Nanobody design against an Actinomycetota STAS domain protein

The target is a STAS domain-containing protein from Actinomycetota, and the sequence used may be just one of its domains. The site is a largely helical surface with adjoining loops, where nonpolar patches lie beside charged and polar side chains. The binder is a 118-residue nanobody. All structures and binding effects described here are inferred by computation, not observed in experiments.

Target sequence: MEDAVPPNGSFEVRRDGAFDVRHLGADGHFALVGELDMGNVDDLFNSLRQAINRGGTITLDLRELTFMDVAGGHAIGVVGGIIAGRGSVVLETPSPMVLKVLMLIGAETFRGVHIAPLLRSA

Starting nanobody: EVQLQASGGGLVQPGGSLRLSCAASGIISFLAPMSWYRQAPGKQREVVATIIARTFTDYQDSVEGRFTISRDMAKNTVYLQMNSLKPEDTAVYFCNAKNTLVDIEEYWGQGTQVTVSS

Co-folded model of the target and the binder:
């Protein structure tokens, strides 16, 4: 692989291990793993299709999400907006970097998205 | 600020095909849900198909397998390919876009008439 890698989140060719959505055993509970960005936001929507269709609480554990750009944050916001009124998205345990992106884009004001109080900052 | 123009309707025989287009102008994200709705005389407007981002699509049961929604990012245009048309598909078709992040704002195009009859 060429060492001159484009900016993080800009890959046109995405490896399967770059971003993954894993079910955590309880209905509506998922982990986001790796890097969520413009190049792979479709993977988020498609992985959550059944949960979006069902409604109710969709809990996303962000502990293993190592990177997220603005498009990734907006994609989470779109999931929240789709299910608003019949459910919500709860974000758990974002890293400091991911939390900074969430705060920068105003995610606390997104319709149907909540950052869980288990995080130290609001 | 967002303007949607739907086109491509017409009169077609049962079993025929039509392709509807919805050209978007103004600021709209490819992440924004875009949908085709239809409204037959005397009935409520109903969603037919939705596309989110590039490939997340959803269809009303009655059209699944016959209709395909797609998006051309270069032209900022969403399409509805309508195959195997039936008389019950007769309706005015509307395109719709939603901004869903903070406040839900909906934008509607003008309708385009689809008539399926012999």
């Amino acid at each position: 692989m060429e060492d001159a890698v484009p900016p993080n989140g800009s890959f046109e060719v995405r490896r399967d291990g770059a971003f993954d959505v894993r079910h955590l055993g309880a209905d509506g509970h998922f982990a986001l793993v790796g890097e969520l960005d413009m190049g792979n936001v479709d993977d988020l929507f498609n992985s959550l299709r059944q949960a979006i269709n069902r409604g109710g609480t969709i809990t996303l554990d962000l502990r293993e999400l190592t990177f997220m750009d603005v498009a990734g944050g907006h994609a989470i916001g779109v999931v929240g907006g789709i299910i608003a009124g019949r459910g919500s998205v709860v974000l758990e345990t974002p890293s400091p970097m991911v939390l900074k992106v969430l705060m920068l884009i105003g995610a606390e004001t997104f319709r149907g998205v909540h950052i869980a109080p288990l995080l130290r900052s609001a | 600020e967002v303007q949607l123009q739907a086109s491509g309707g017409g009169l077609v025989q049962p079993g025929g095909s039509l392709r509807l287009s919805c050209a978007a102008s103004g600021i709209i994200s490819f992440l924004a849900p875009m949908s085709w709705y239809r409204q037959a005389p005397g009935k409520q407007r109903e969603v037919v198909a939705t596309i989110i981002a590039r490939t997340f699509t959803d269809y009303q049961d009655s059209v699944e397998g016959r209709f395909t929604i797609s998006r051309d990012m270069a032209k900022n245009t969403v399409y509805l390919q309508m195959n195997s048309l039936k008389p019950e598909d007769t309706a005015v078709y509307f395109c719709n876009a939603k901004n869903t992040l903070v406040d839900i704002e909906e934008y509607w195009g003008q309708g385009t008439q689809v008539t399926v009859s012999s």

Numbering runs sequentially along each chain, without an antibody numbering scheme. At the start, the nanobody's CDR1 lies against target M38, V41, H74, A75 and V78. CDR2 meets target D42, F45, N46, R49 and I82, and CDR3 reaches from target H74, G77 and G81 to the loop residues F110 and R111. All mutations are in the binder, and each trial is built on and compared with the working design, the best so far.

Trial 1, A53Y+T55L, gives a large predicted loss. In CDR2, A53 originally sits against target F45, and T55 hydrogen-bonds to target D42 and N46. The variant cannot be placed reliably, so its contacts are unknown. Tyrosine may be too large for the alanine's space, and leucine has no hydroxyl for hydrogen bonding, but the two effects cannot be separated.

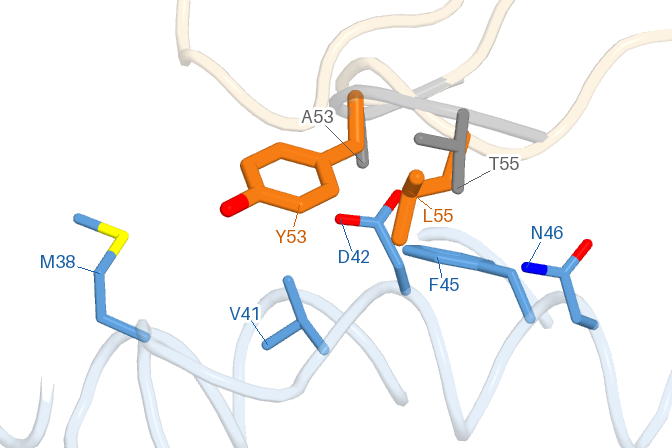
A53Y+T55L laid onto the earlier design's pose, with old side chains in gray, new ones in orange and target residues, including D42, F45 and N46, in blue. In every panel, a dashed line is a polar contact in that particular model; only those that persist from model to model count as bonds in the text.

Trial 2, T100V+D103S, gives a predicted gain. In CDR3, valine keeps the threonine's contact with target G81 and adds V78, plausibly because a methyl suits this nonpolar patch better than a hydroxyl. S103 grazes target R111, whereas the aspartate had no lasting contact, and binder V102 leaves target F110. Neither mutation can be credited alone, and both enter the working design.

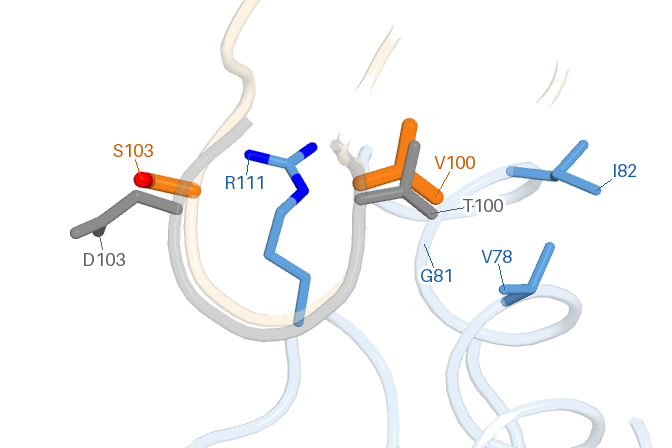
T100V+D103S near target V78, G81, I82 and R111.

With L31G+S103D in trial 3, predicted affinity falls. L31 in CDR1 covers target V41, H74 and A75, while glycine only brushes V78. Restoring D103 also removes the faint contact with target R111. Losing the leucine's nonpolar surface is the likelier cause, although the reversion may contribute.

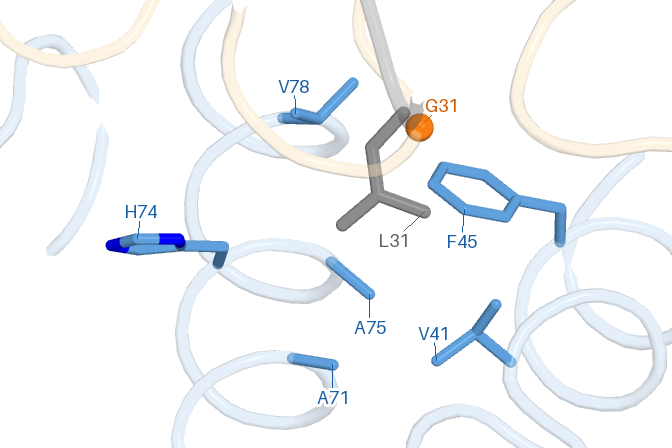
L31G beside target V41, F45, H74, A75 and V78.

Trial 4 makes L101F+I104H, and the result is a predicted loss. Both CDR3 positions keep their partners: F101 lies against target H74, G77, V78 and F110 with the same backbone hydrogen bond to R111, and H104 still meets R111. These contacts do not explain the drop, though a rigid ring at 101 might fit less comfortably than leucine.

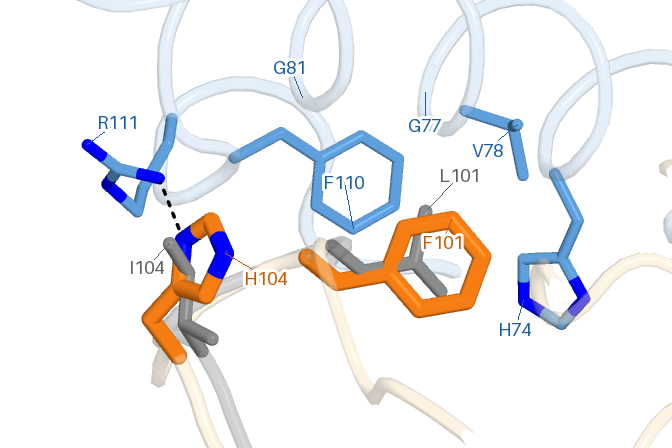
L101F+I104H with target H74, G77, V78, F110 and R111.

For I52W+L101Q in trial 5, predicted affinity falls sharply. Binder I52 in CDR2 spans target F45 and I82, but tryptophan retains only I82. Q101 adds hydrogen bonds to target H74, yet puts a polar amide in mostly nonpolar surroundings. Binder R54 also loses its salt bridge to target D42, while binder D58 forms one with target R49. The bulky tryptophan may be displacing CDR2, and the new polar contacts apparently do not compensate.

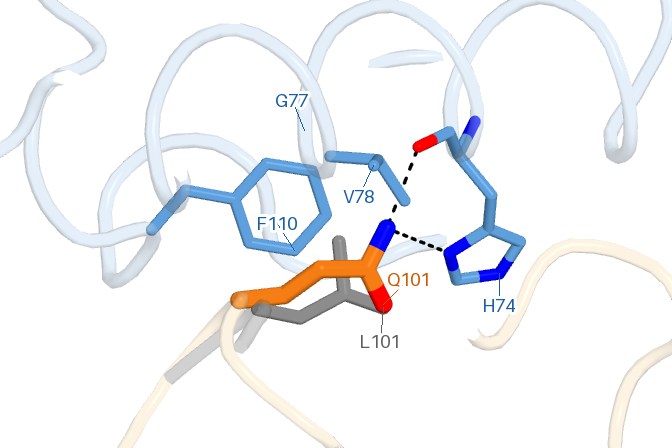
L101Q among target H74, G77, V78 and F110.

Trial 6 is A32V alone, and predicted affinity rises. Neither alanine nor valine at this CDR1 position makes lasting contact with the target. Its neighbor L31, however, now also reaches target F45 and A71, and the backbone of binder V100 hydrogen-bonds to target R111. A few contacts lapse, including those of binder V100 and L101 with target V78. The branched valine probably acts indirectly, shaping the loop so that L31 seats more fully. The working design now carries A32V+T100V+D103S.

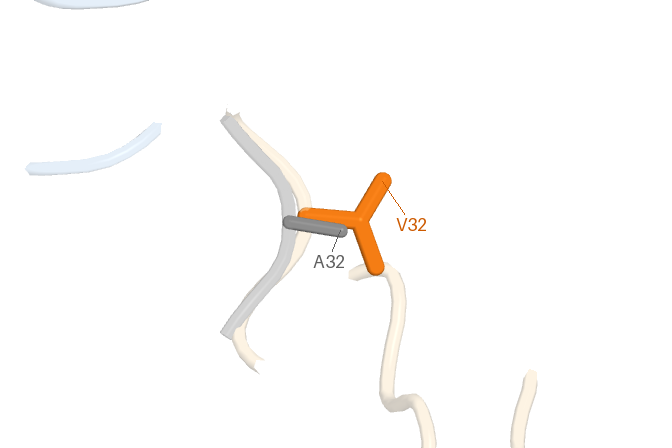
A32V, with no target residue close enough to be drawn.

In trial 7, F56Y+I104F leaves predicted affinity about the same. Y56 in CDR2 lies against target F45, N46 and R49 just as phenylalanine does, suggesting room for a hydroxyl on the ring. F104 keeps target R111 and extends to G81 and A84, but the broader contact brings no net benefit. The working design is unchanged.

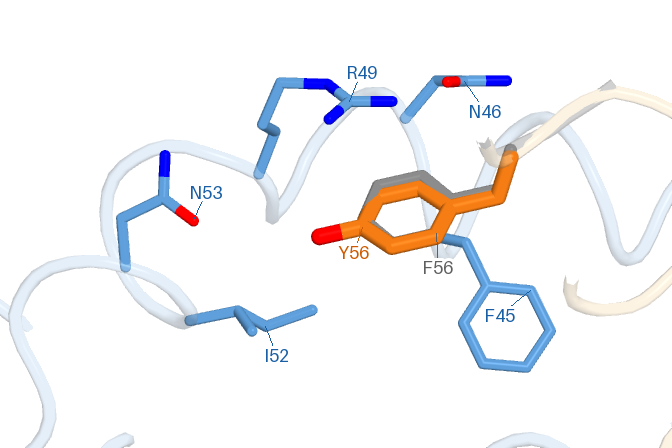
F56Y next to target F45, N46 and R49.

Trial 8, S103T, makes no appreciable predicted difference, so serine stays. Threonine, like serine, only skims target R111. The position seems too peripheral for an extra methyl to matter.

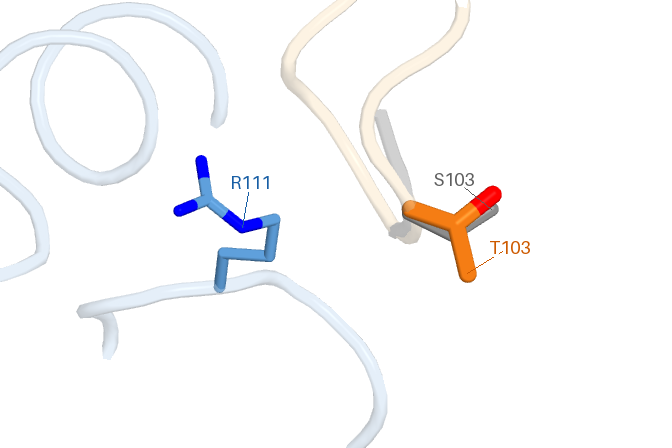
S103T near target R111.

Trial 9 combines P33Y+F56M for a large predicted loss. P33 in CDR1 rests on target V78, whereas tyrosine meets I82 instead. M56 keeps target F45 and R49 but loses N46. Binder L31 also pulls away from target V41 and A71, and binder I52 from target I82. Replacing the compact, rigid proline may upset the seating of both loops, and methionine lacks the flat face of the ring it replaces. Either could be responsible.

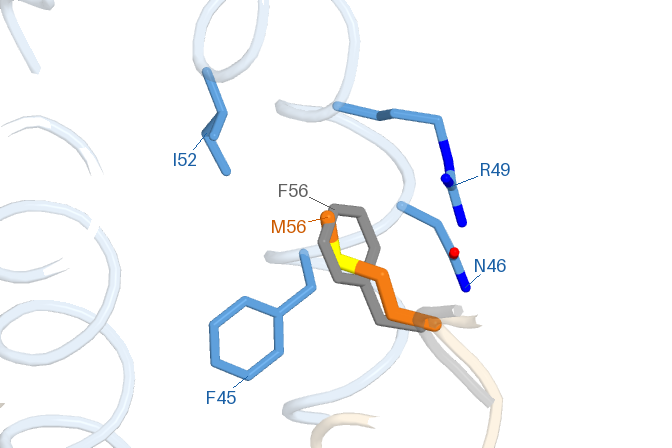
F56M next to target F45, N46 and R49.

With I104V in trial 10, predicted affinity holds steady and the working design stands. The shorter side chain still lies against target R111, so the isoleucine's extra carbon appears dispensable.

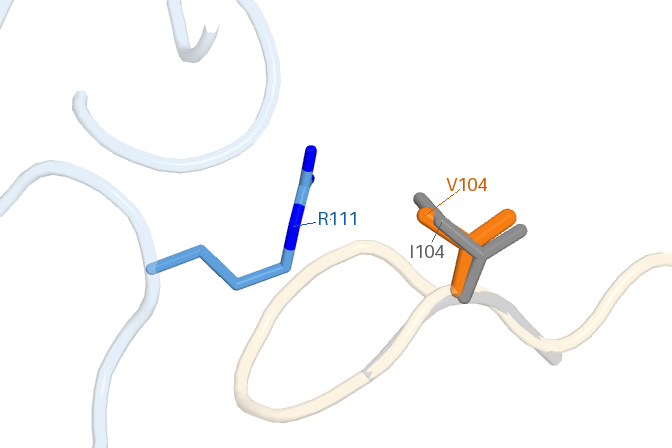
I104V beside target R111.

Trial 11, F56L+I104P, brings a steep predicted loss. Like methionine, leucine at 56 keeps target F45 and R49 but gives up N46, again suggesting that an aromatic ring covers this stretch of helix better. P104 still meets target R111, but proline restricts the backbone and could distort CDR3, so the loss cannot be assigned to position 56 alone.

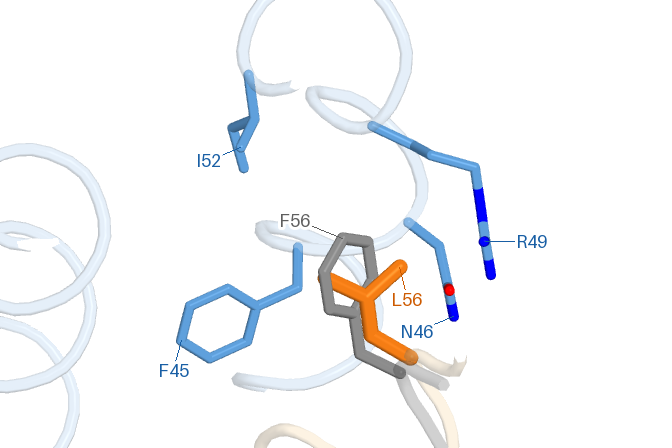
F56L alongside target F45, N46 and R49.

In trial 12, L31P+I52T sends predicted affinity far down. P31 keeps target F45 and A75 and picks up V78, but loses V41, A71 and H74. Binder T52, smaller and more polar than isoleucine, holds target F45 but no longer reaches I82. Both mutations thin the nonpolar center of the interface, which probably explains the result.

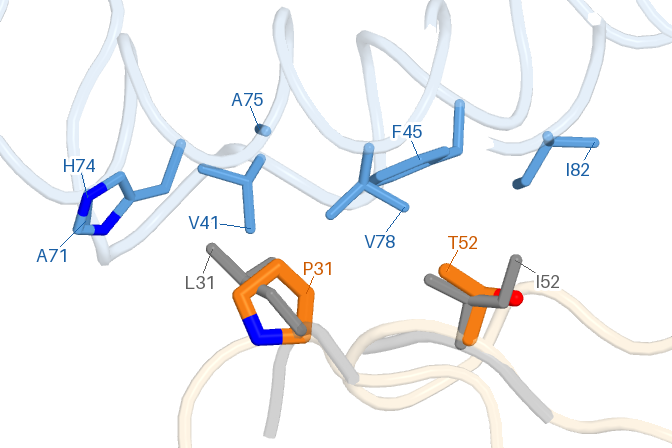
L31P+I52T with target V41, F45, A71, H74, A75, V78 and I82.

Trial 13 tries T55R, with essentially no predicted change, and threonine is retained. Arginine keeps the backbone hydrogen bond to target D42 but loses the side-chain bonds to D42 and N46, and it forms no salt bridge. The backbone of binder F56 gains a bond to target D42. This part of CDR2 seems to rely more on its backbone than on the side chain at 55.

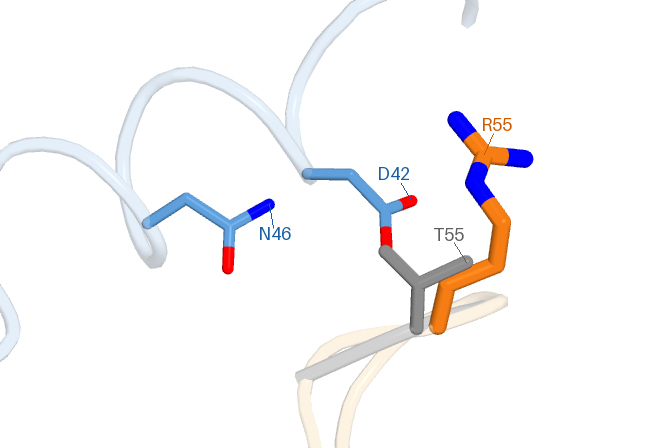
T55R near target D42 and N46.

Under V100L+L101F in trial 14, predicted affinity falls. L100 keeps target G81 and adds I82, but loses its backbone hydrogen bond to R111. F101 retains the leucine's partners and adds target V78, while binder V102 shifts from target F110 to T109. Larger side chains may push CDR3 out of its preferred position. L101F again accompanies a loss, though again with another mutation present.

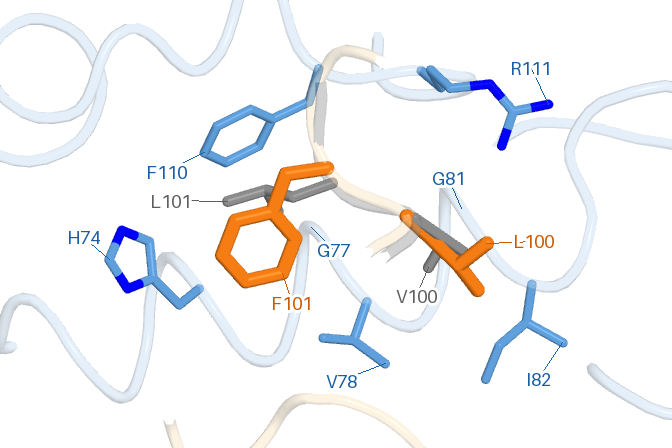
V100L+L101F against target H74, G77, V78, G81, I82, F110 and R111.

Trial 15, T55N+L101M, comes out level in predicted affinity and is not carried forward. N55 keeps the backbone bond to target D42 and a hydrogen bond to N46. M101 reproduces the leucine's contacts with target H74, G77, F110 and R111. A flexible nonpolar chain of similar size seems able to stand in for leucine here.

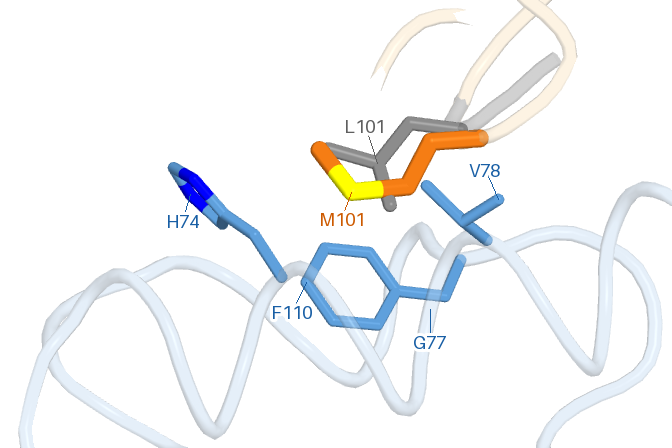
L101M among target H74, G77, V78 and F110.

T55S+S103N, in trial 16, yields neither a predicted gain nor a loss, so the working design stays. S55 still hydrogen-bonds to target D42 but not to N46, and N103 remains at the fringe of target R111. Both positions appear tolerant. Binder V100 loses its backbone bond to target R111 without evident cost, suggesting that this bond is not essential.

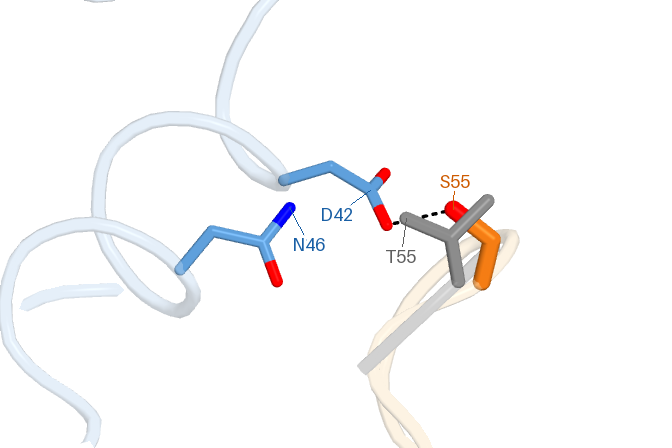
T55S near target D42 and N46.

Trial 17 pairs R54L+L101Y, and the predicted loss is large. R54 in CDR2 forms a salt bridge with target D42 and a hydrogen bond to the backbone of target M38. Leucine can do neither and keeps only its own backbone bond to D42. Y101 preserves the leucine's contacts and adds target V78, as phenylalanine does. Removing the charge partner of target D42 is the clearest likely cause, but the ring at 101 may add to it.

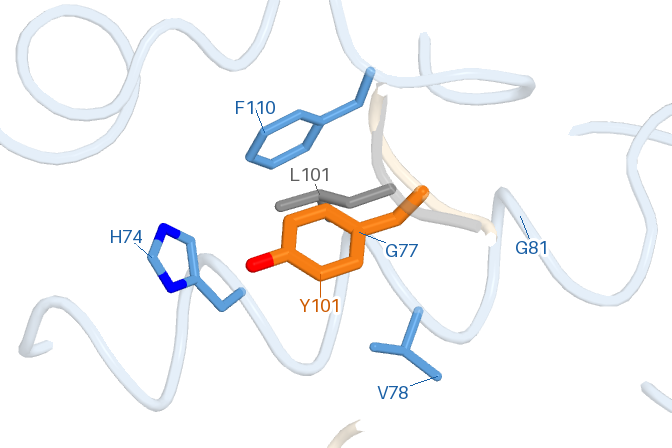
L101Y with target H74, G77, V78, G81 and F110.

In trial 18, L31V+T55K lowers predicted affinity. V31 keeps target H74 and A75 and gains V78, but falls short of V41, F45 and A71. K55 retains only the backbone bond to target D42. Since arginine behaves similarly at 55 without a predicted penalty, the shortened side chain at 31 is the more probable cause.

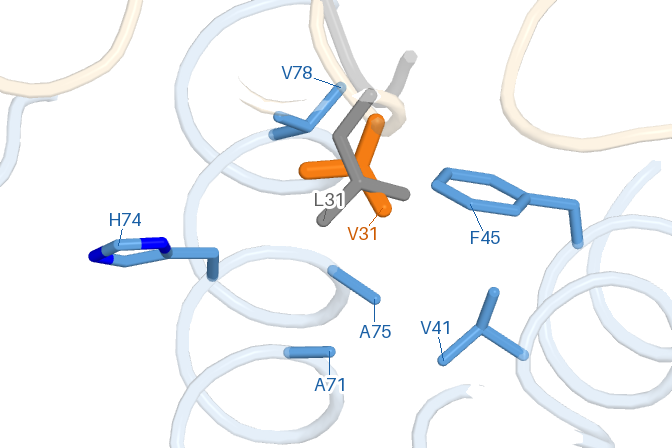
L31V beside target V41, F45, A71, H74, A75 and V78.

The best design overall is the one from trial 6, A32V+T100V+D103S, which shows a large predicted gain over the start and a confidently modelled interface.

Final nanobody: EVQLQASGGGLVQPGGSLRLSCAASGIISFLVPMSWYRQAPGKQREVVATIIARTFTDYQDSVEGRFTISRDMAKNTVYLQMNSLKPEDTAVYFCNAKNVLVSIEEYWGQGTQVTVSS

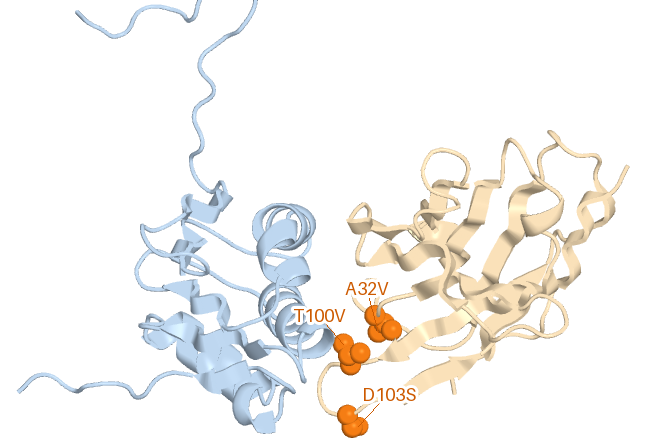
The final complex, with the target in pale blue, the binder in pale orange and the side chains that differ from the start as orange spheres.

Against this target, the predictions favor closely fitted nonpolar side chains over the helices, although many preferences are inferred from paired mutations. Binder position 31 suits leucine, which spans target V41, F45, A71, H74 and A75, with valine at 32 apparently supporting it. Binder P33 covers target V78, a small A53 sits against target F45, and binder I52 bridges target F45 and I82. In CDR3, the favored arrangement is valine at 100 over target G81, and leucine or methionine at 101 against target H74, G77 and F110, with its backbone bonded to R111.

On the polar side, the predictions favor arginine at binder 54 to pair with target D42, backbone hydrogen bonds from CDR2 to target D42 and R49, and phenylalanine or tyrosine at binder 56 across target F45, N46 and R49. There is more freedom elsewhere in the binder: 55 accepts several polar residues, 103 small neutral polar ones, and 104 isoleucine, valine or phenylalanine.

The changes to avoid, as they accompany predicted losses, are shortening binder L31, putting large rings at 33, 52, 53 or 101, making 52 or 101 polar, and removing the charge at 54 or the ring at 56. Extra contacts alone are a poor guide, since the predictions favor side chains that fit without disturbing the neighboring loops.